# Mutations in a nanobody directed at an actinomycete DUF4440 protein

The nanobody covered a mixed helix and strand surface on its target, a DUF4440 domain-containing protein from Actinomycetes. Nonpolar and aromatic side chains lay among many acidic ones at this site, and the starting binder met them mainly through CDR3, with help from CDR1.

Target sequence: MFEEIQEKYREAFNSGDVDALLDNYAQHGLTVVEPGVALSRSDDLREAMVTYFAEAKPRTDYEFVHTYVAGDVALVVTEWSLEEQGPDGGRETQRGRATDVLVREQDGKWRFAVDNRFGSR

Starting nanobody: QVQLQESGGGLVQAGGSLRLSCAASGYTISLLRMAWYRQAPGKEREFVAAIRLSGITDYADSVKGRFTISRDNAKNTVYLQMNSLKPEDTAVYYCAARNPFRLLPRHYWGQGTQVTVSS

A model of the two together, with the target as the first chain:
Amino acid sequence: MFEEIQEKYREAFNSGDVDALLDNYAQHGLTVVEPGVALSRSDDLREAMVTYFAEAKPRTDYEFVHTYVAGDVALVVTEWSLEEQGPDGGRETQRGRATDVLVREQDGKWRFAVDNRFGSR
Amino acid sequence: QVQLQESGGGLVQAGGSLRLSCAASGYTISLLRMAWYRQAPGKEREFVAAIRLSGITDYADSVKGRFTISRDNAKNTVYLQMNSLKPEDTAVYYCAARNPFRLLPRHYWGQGTQVTVSS
Repeated sequence: MFEEIQEKYREAFNSGDVDALLDNYAQHGLTVVEPGVALSRSDDLREAMVTYFAEAKPRTDYEFVHTYVAGDVALVVTEWSLEEQGPDGGRETQRGRATDVLVREQDGKWRFAVDNRFGSR
Repeated sequence: QVQLQESGGGLVQAGGSLRLSCAASGYTISLLRMAWYRQAPGKEREFVAAIRLSGITDYADSVKGRFTISRDNAKNTVYLQMNSLKPEDTAVYYCAARNPFRLLPRHYWGQGTQVTVSS
């Protein structure tokens, strides 16, 4: 059910295609950047993403843990990995568990309403 | 690329005050985690203060109650107000920034500004 949106996200992320990545977000969708801090879409957020992808060259992967669907709203739990490149060219991998809220929009597609890579933290 | 330029350092007597500024260019600070670090001669660079995207501030124990970090997003500038200065506060002070999407602590650094506190 959510394989399509998750694969679209992963492919956009791993190719550094910020516009394709942002297309996965619902209207007014949020991305959590710290526990308790969420940002909405803006030109400044887009620029921050472009800079991040250029400098960190990140690579992500995921596995589904749980999926809960209530009509046009879903809570999707994944375990993720994220590899980032440091200033010295070395790469380090972090892992976590995401608790994402997805909504089905009028075009019938599921999109991220809350992209929360920090889970319950 | 974000560029950071510190200013406001100088020589001050113990008990005095200074306000450091860090002007950012090439990027808006509203989406950056901003911090101040300092380095005394022969010592490692150490954390002083940070301001999160939420506005929550964090301080090293040695400066709590004396230093205040703040930001002015309209001027793209972060500040460090330093009151009740001590000779132990003598150091080069560095402004630091981190992209909000970075999980690993990789900072952009300014060039530093010297603060010297005389007894």

All structures and binding outcomes were computed predictions, and none was tested by experiment. Residues are numbered sequentially along each chain, not by an antibody scheme.

## 1. I29L

I29L altered a CDR1 isoleucine that had no stable contact with the target. The variant was predicted to keep roughly the affinity of the starting design. Leu29 found no steady partner either, which probably explained the similar result, and the starting design was retained.

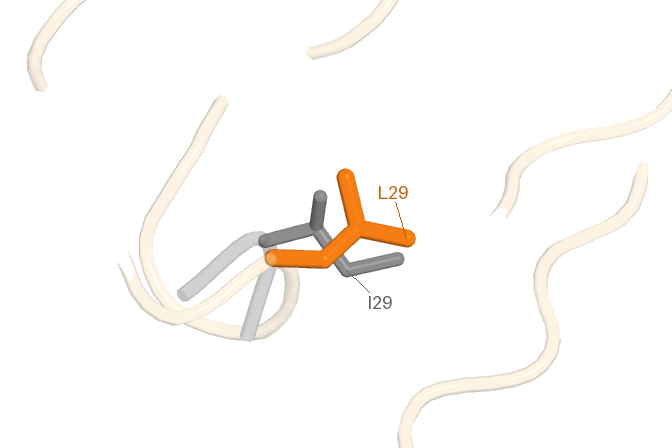
I29L is shown with the old side chain in gray and the new in orange, with no target residue (blue in close-ups) near enough to be drawn. The close-ups each come from a single predicted structure, whose polar contacts are dashed; the text goes by what most predictions agree on, which may be fewer bonds.

## 2. I29L+L104S+H107Y

I29L was combined with L104S and H107Y in CDR3. Of the original residues, only Leu104 steadily engaged the target, resting against its Glu92 and Gln94 and making a backbone hydrogen bond to its Glu84. Predicted affinity went up, and all three mutations were carried forward.

Ser104 kept the backbone bond and added a side-chain bond to target Glu84. Binder Thr28 gained a hydrogen bond to target Asp44, while binder Arg102 lost its salt bridge to Glu84. A hydroxyl plausibly suited this acidic patch better than leucine, although no design isolated its effect.

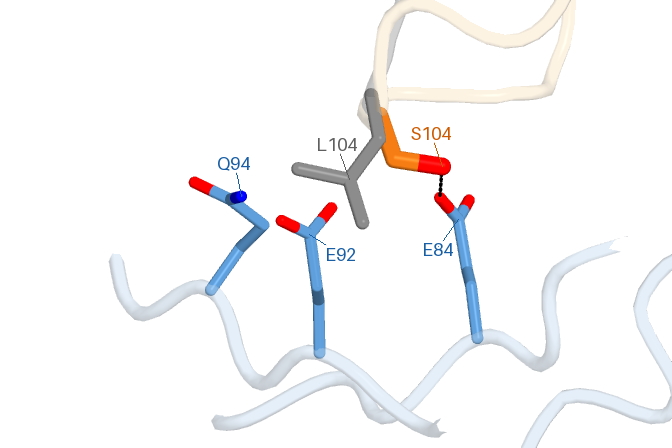
L104S is shown with target Glu84, Glu92 and Gln94.

## 3. R102S

R102S shortened a CDR3 arginine that lay against target Tyr52 and Ala56 and hydrogen-bonded to the backbone of target Gln85. The change decreased the binder's modelled affinity and was dropped. Ser102 retained only the Tyr52 contact, suggesting that the cost came from losing interactions with nothing to replace them.

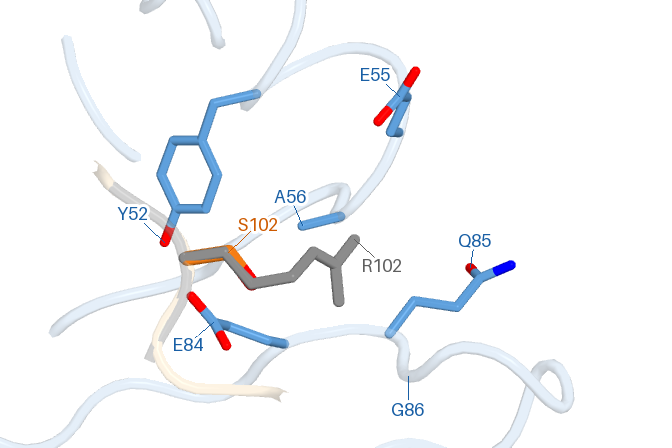
R102S is shown with target residues including Tyr52, Ala56, Glu84 and Gln85.

## 4. R33P+F101L+R106Y

In CDR1, Arg33 had bonded to the backbone of target Val33 and formed a salt bridge with target Glu34. In CDR3, Phe101 had contacted target Thr31, Val33, Leu45, Ala48, Met49 and Tyr52, and Arg106 had met target Gly86 and Pro87. R33P+F101L+R106Y was predicted to render the nanobody a stronger binder, and this became the best design so far.

Leu101 kept target Ala48, Met49 and Tyr52, along with a backbone bond to target Arg117. Pro33 only grazed Glu34, and Tyr106 rested on Pro87. Binder Leu29 and Leu53 gained contacts with target Asp44 and Val37, respectively. Since the mutated residues themselves lost contacts, the benefit may have come from the loops settling differently.

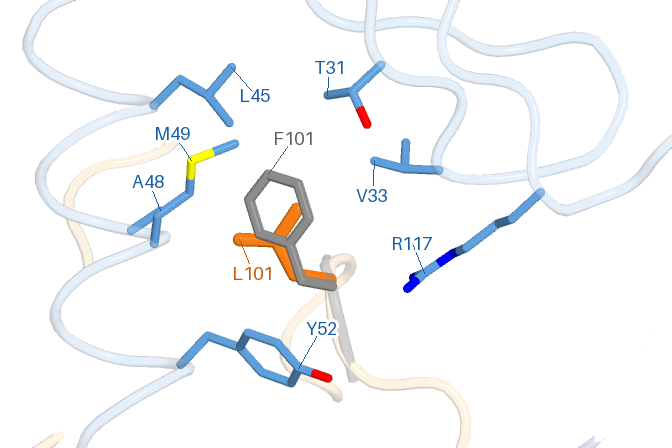
F101L is shown with target residues including Leu45, Ala48, Met49 and Tyr52.

## 5. S54T+L103T+Y106S

Ser54 in CDR2 had brushed target Glu34 and Val37, and binder Tyr106 had rested on target Pro87. Leu103 in CDR3 had nestled among target Trp80, Leu82, Gln94, Arg117 and Phe118. S54T+L103T+Y106S made predicted binding worse and was not kept.

Thr103 hydrogen-bonded to Arg117 but no longer reached Trp80, Leu82 or Phe118, while Thr54 and Ser106 made only marginal contact. A short polar side chain probably filled the nonpolar pocket poorly, though the other mutations may have contributed.

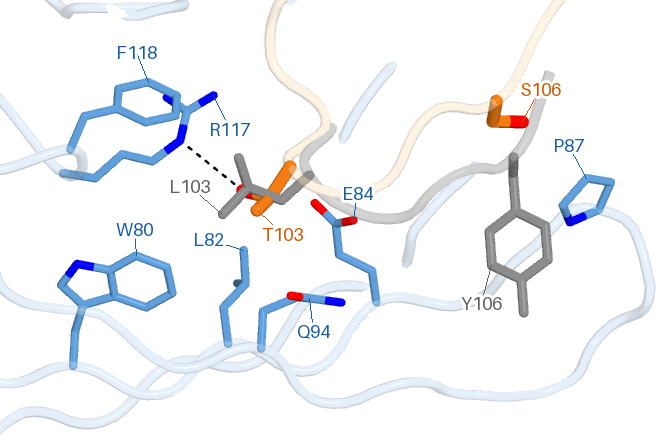
L103T+Y106S is shown with target residues including Trp80, Leu82, Pro87 and Phe118.

## 6. L29W+L53R+L101D

Three binder leucines were replaced. Leu29 had contacted target Leu39, Asp44 and Ala48; Leu53, target Glu34 and Val37; and Leu101, target Ala48, Met49 and Tyr52. The variant was predicted to lose a great deal of affinity and was discarded.

It could not be placed reliably on the target, so its contacts were unknown. Burying a charged aspartate against a nonpolar patch was a plausible cause, as was crowding by the larger tryptophan and arginine.

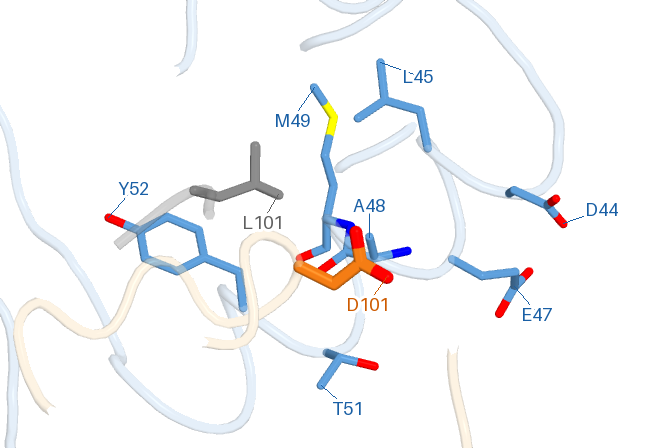
L101D is laid onto the earlier design's pose, with target residues including Leu45, Ala48, Met49 and Tyr52.

## 7. R102S

R102S was now applied to design 4, where Arg102 contacted target Tyr52, Ala56 and Glu84 and bonded to the Gln85 backbone. Predicted affinity stayed about the same, and arginine was retained.

Ser102 kept Tyr52 and, unlike in design 3, hydrogen-bonded to Glu84. Binder Leu101 also reached target Leu45. These gains may have offset the lost contacts, so the cost of this mutation appeared to depend on the surrounding sequence.

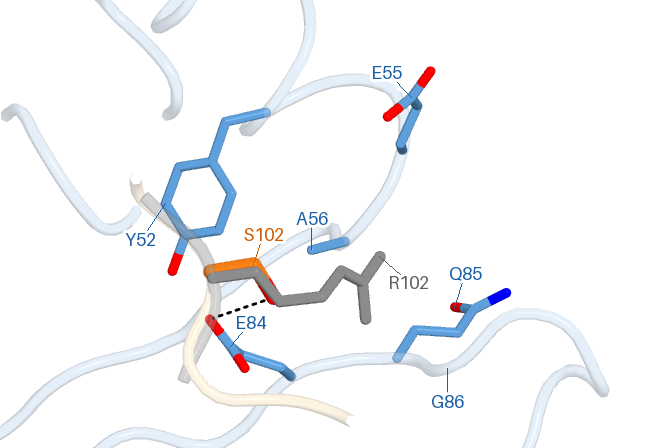
R102S is shown with target Tyr52, Glu55, Ala56, Glu84, Gln85 and Gly86.

## 8. S104N+Y106R+Y108R

In CDR3, Ser104 had bonded to target Glu84, Tyr106 had rested on target Pro87, and Tyr108 had both lain against and hydrogen-bonded to target Glu55. Together, S104N+Y106R+Y108R decreased computed affinity, and none was kept.

Asn104 kept the backbone bond to Glu84, but its side chain bonded to target Glu92 and Gln94. Arg106 met target Gly86 and Pro87, and Arg108 formed a salt bridge with Glu55. Pairing charges carries a desolvation cost and may not have repaid the lost tyrosine and serine interactions.

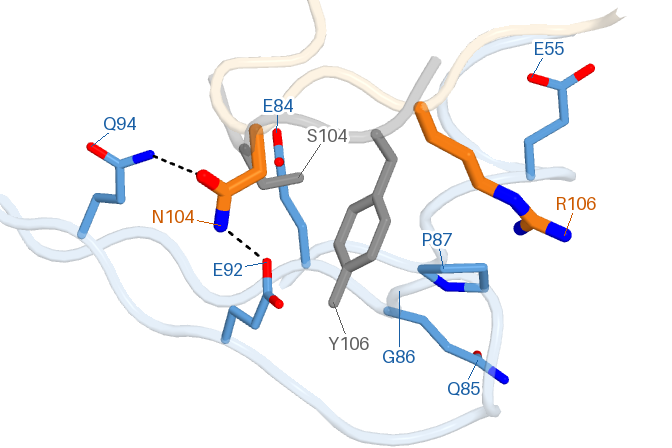
S104N+Y106R is shown with target residues including Glu84, Pro87, Glu92 and Gln94.

## 9. P105G

P105G removed a CDR3 proline that only skimmed target Glu92. The mutation was predicted to make binding tighter than in the best design so far, and it was carried forward. Gly105 had no steady target partner, so contacts did not explain the gain. Glycine's backbone freedom may have let the neighboring residues sit with less strain.

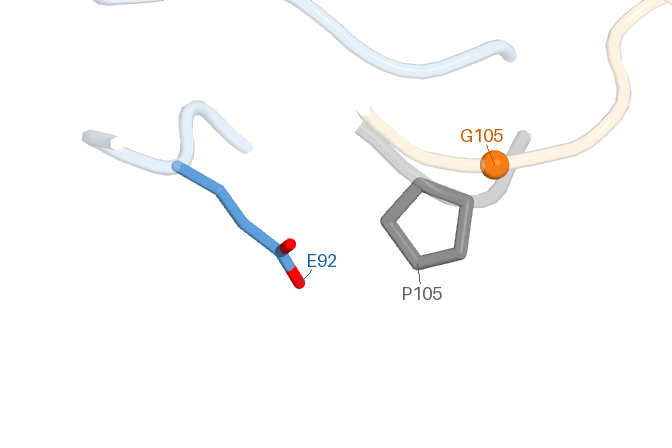
P105G is shown with target Glu92.

## 10. R98A

R98A truncated a CDR3 arginine in marginal contact with target Glu34. The variant was modelled as binding much as before and was not adopted. Ala98 made no stable contact, while binder Ser104 reached target Glu92 and binder Tyr107 reached target Gly86. The arginine had probably contributed little despite the nearby acid.

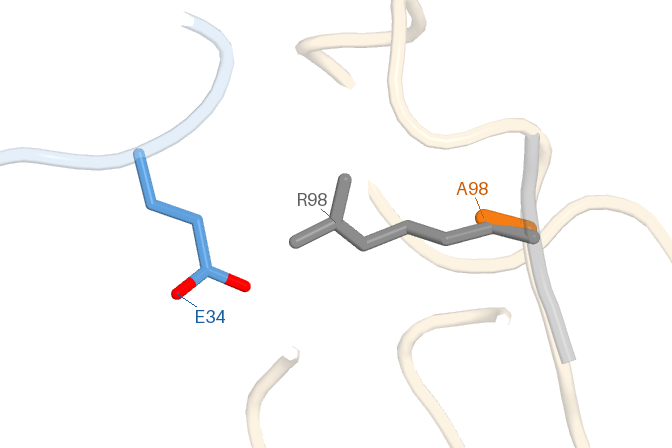
R98A is shown with target Glu34.

## 11. P100Y

P100Y enlarged a CDR3 residue that lightly touched target Val33, Leu39 and Arg117. The variant was expected to roughly match the affinity of the best design so far, and proline stayed.

Tyr100 lay against target Val33, Leu39, Leu45 and Ala48 and hydrogen-bonded to Asp44, while binder Leu53 lost target Val37. The contacts did not readily explain why so much new packing brought no clear gain.

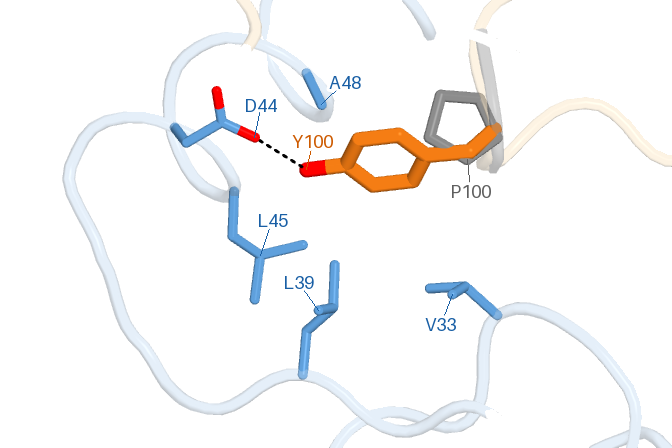
P100Y is shown with target Val33, Leu39, Asp44, Leu45 and Ala48.

## 12. L29P+P100R+R102E

Binder Leu29 had contacted target Asp44 and Ala48, Pro100 had made only glancing contacts, and Arg102 had spanned target Tyr52, Ala56 and Gln85. Predicted affinity for L29P+P100R+R102E went down, and the design was set aside.

Arg100 formed a salt bridge with Asp44, but Pro29 scarcely reached the target. Glu102 kept Tyr52 while placing a negative charge near target Glu55 and Glu84. Repulsion and lost packing probably outweighed the new ion pair.

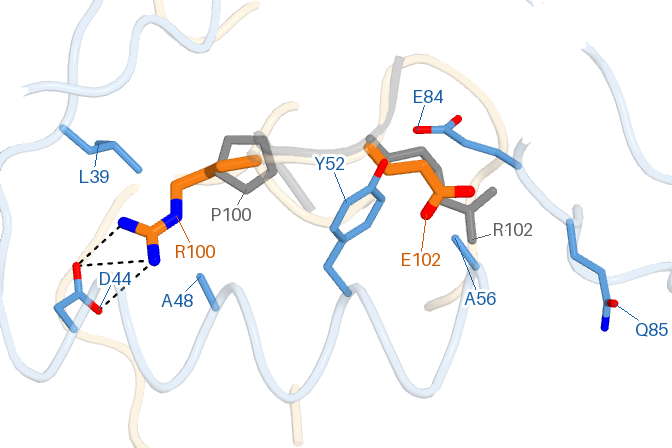
P100R+R102E is shown with target residues including Leu39, Asp44, Tyr52 and Glu84.

## 13. Y106F

Y106F removed the hydroxyl from a binder tyrosine that by now only grazed target Pro87. The change did not appreciably alter modelled affinity and was not kept. Phe106 was equally peripheral, suggesting that the hydroxyl mattered little. Nearby, the side-chain bond of binder Ser104 moved from target Glu84 to Gln94.

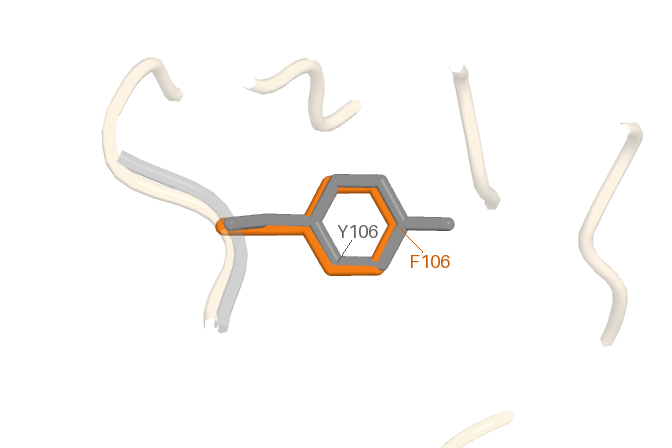
Y106F is shown with no target residue close enough to be drawn.

## 14. P100D+R102N+L103T

In CDR3, Pro100 had been marginal, Arg102 had engaged target Tyr52, Ala56 and Gln85, and Leu103 had occupied the pocket lined by target Trp80, Leu82 and Phe118. P100D+R102N+L103T was predicted to render binding far weaker and was rejected.

Asp100 merely brushed target Val33, and Asn102 kept only Tyr52. Thr103 hydrogen-bonded to target Glu84 and Gln94 but gave up the nonpolar contacts. As in design 5, polar bonds seemed a poor substitute for leucine packing, and shortening residue 102 may have compounded the loss.

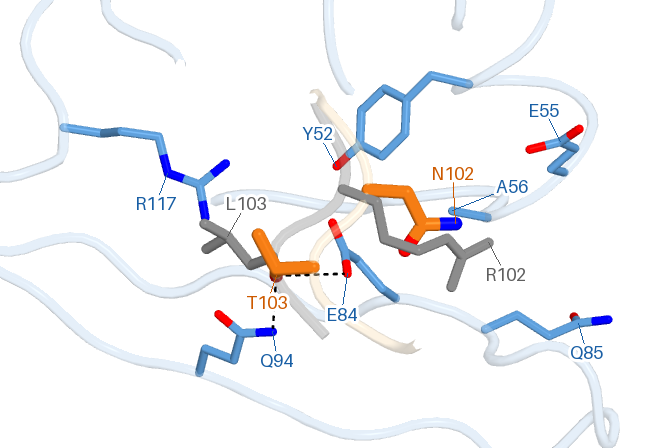
R102N+L103T is shown with target residues including Tyr52, Glu84, Gln94 and Arg117.

## 15. R102S+S104L+Y107G

Binder Arg102 had engaged target Tyr52, Ala56 and Gln85, Ser104 had bonded to target Glu84, and Tyr107 had come to lie against target Glu55 and Pro87. R102S+S104L+Y107G made computed binding worse and was not carried forward.

Ser102 bonded to Glu84, but Leu104 sat against target Glu84 and Glu92 without hydrogen bonds, and Gly107 hardly reached Pro87. Because R102S was tolerated in design 7, the other two mutations were the likelier causes, although design 3 left room for doubt.

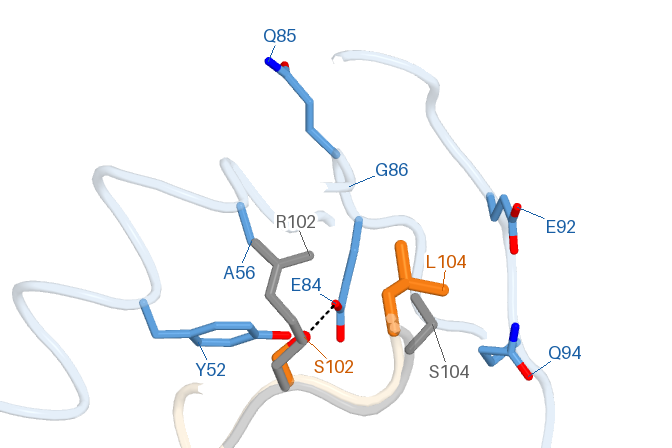
R102S+S104L is shown with target residues including Tyr52, Glu84, Glu92 and Gln94.

## 16. L101I

L101I changed the branching of a CDR3 side chain that contacted target Leu45, Ala48, Met49 and Tyr52. The variant was predicted to keep about the same affinity, and leucine remained. Ile101 lost Leu45 but preserved the other contacts and the backbone bond to target Arg117, suggesting that either aliphatic shape fitted.

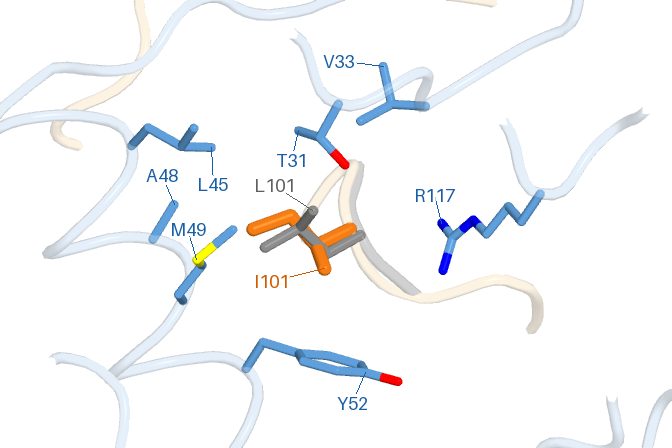
L101I is shown with target residues including Leu45, Ala48, Met49, Tyr52 and Arg117.

## The resulting design and the target's preferences

Design 9 was the best overall and carried I29L+R33P+F101L+L104S+P105G+R106Y+H107Y. Its predicted binding was far better than that of the starting nanobody, although confidence in the modelled interface was moderate.

Final nanobody: QVQLQESGGGLVQAGGSLRLSCAASGYTLSLLPMAWYRQAPGKEREFVAAIRLSGITDYADSVKGRFTISRDNAKNTVYLQMNSLKPEDTAVYYCAARNPLRLSGYYYWGQGTQVTVSS

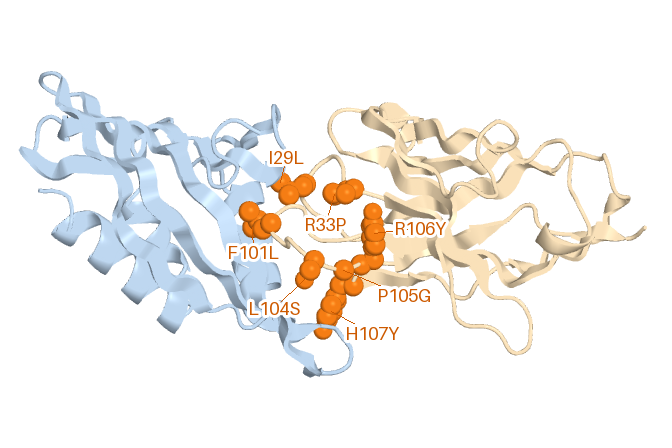
The final complex is shown with the target in pale blue, the binder in pale orange and the side chains that differ from the start as orange spheres.

The predictions favored an interface carried by CDR3 and built around two nonpolar side chains: leucine or isoleucine at binder position 101, against target Ala48, Met49 and Tyr52, and leucine at 103, against target Trp80, Leu82 and Phe118. Around them, the favored design had a small hydrogen-bond donor at 104 facing target Glu84, and tyrosines at 107 and 108 against target Glu55. Arginine was the safer residue at 102, where serine was tolerated in only one of two single-mutation tests. Glycine at 105 gave the only gain traced to a single mutation. Outside CDR3, binder Thr28 and Leu29 met target Asp44, and the backbones of binder Leu53 and Ser54 bonded to target Glu34.

The predictions disfavored designs with acidic residues at binder positions 101 or 102, threonine at 103, or loss of the tyrosines at 107 or 108, although each of these came with other mutations. Extra packing at 100 and new salt bridges to the target's acids were not enough to improve predicted binding.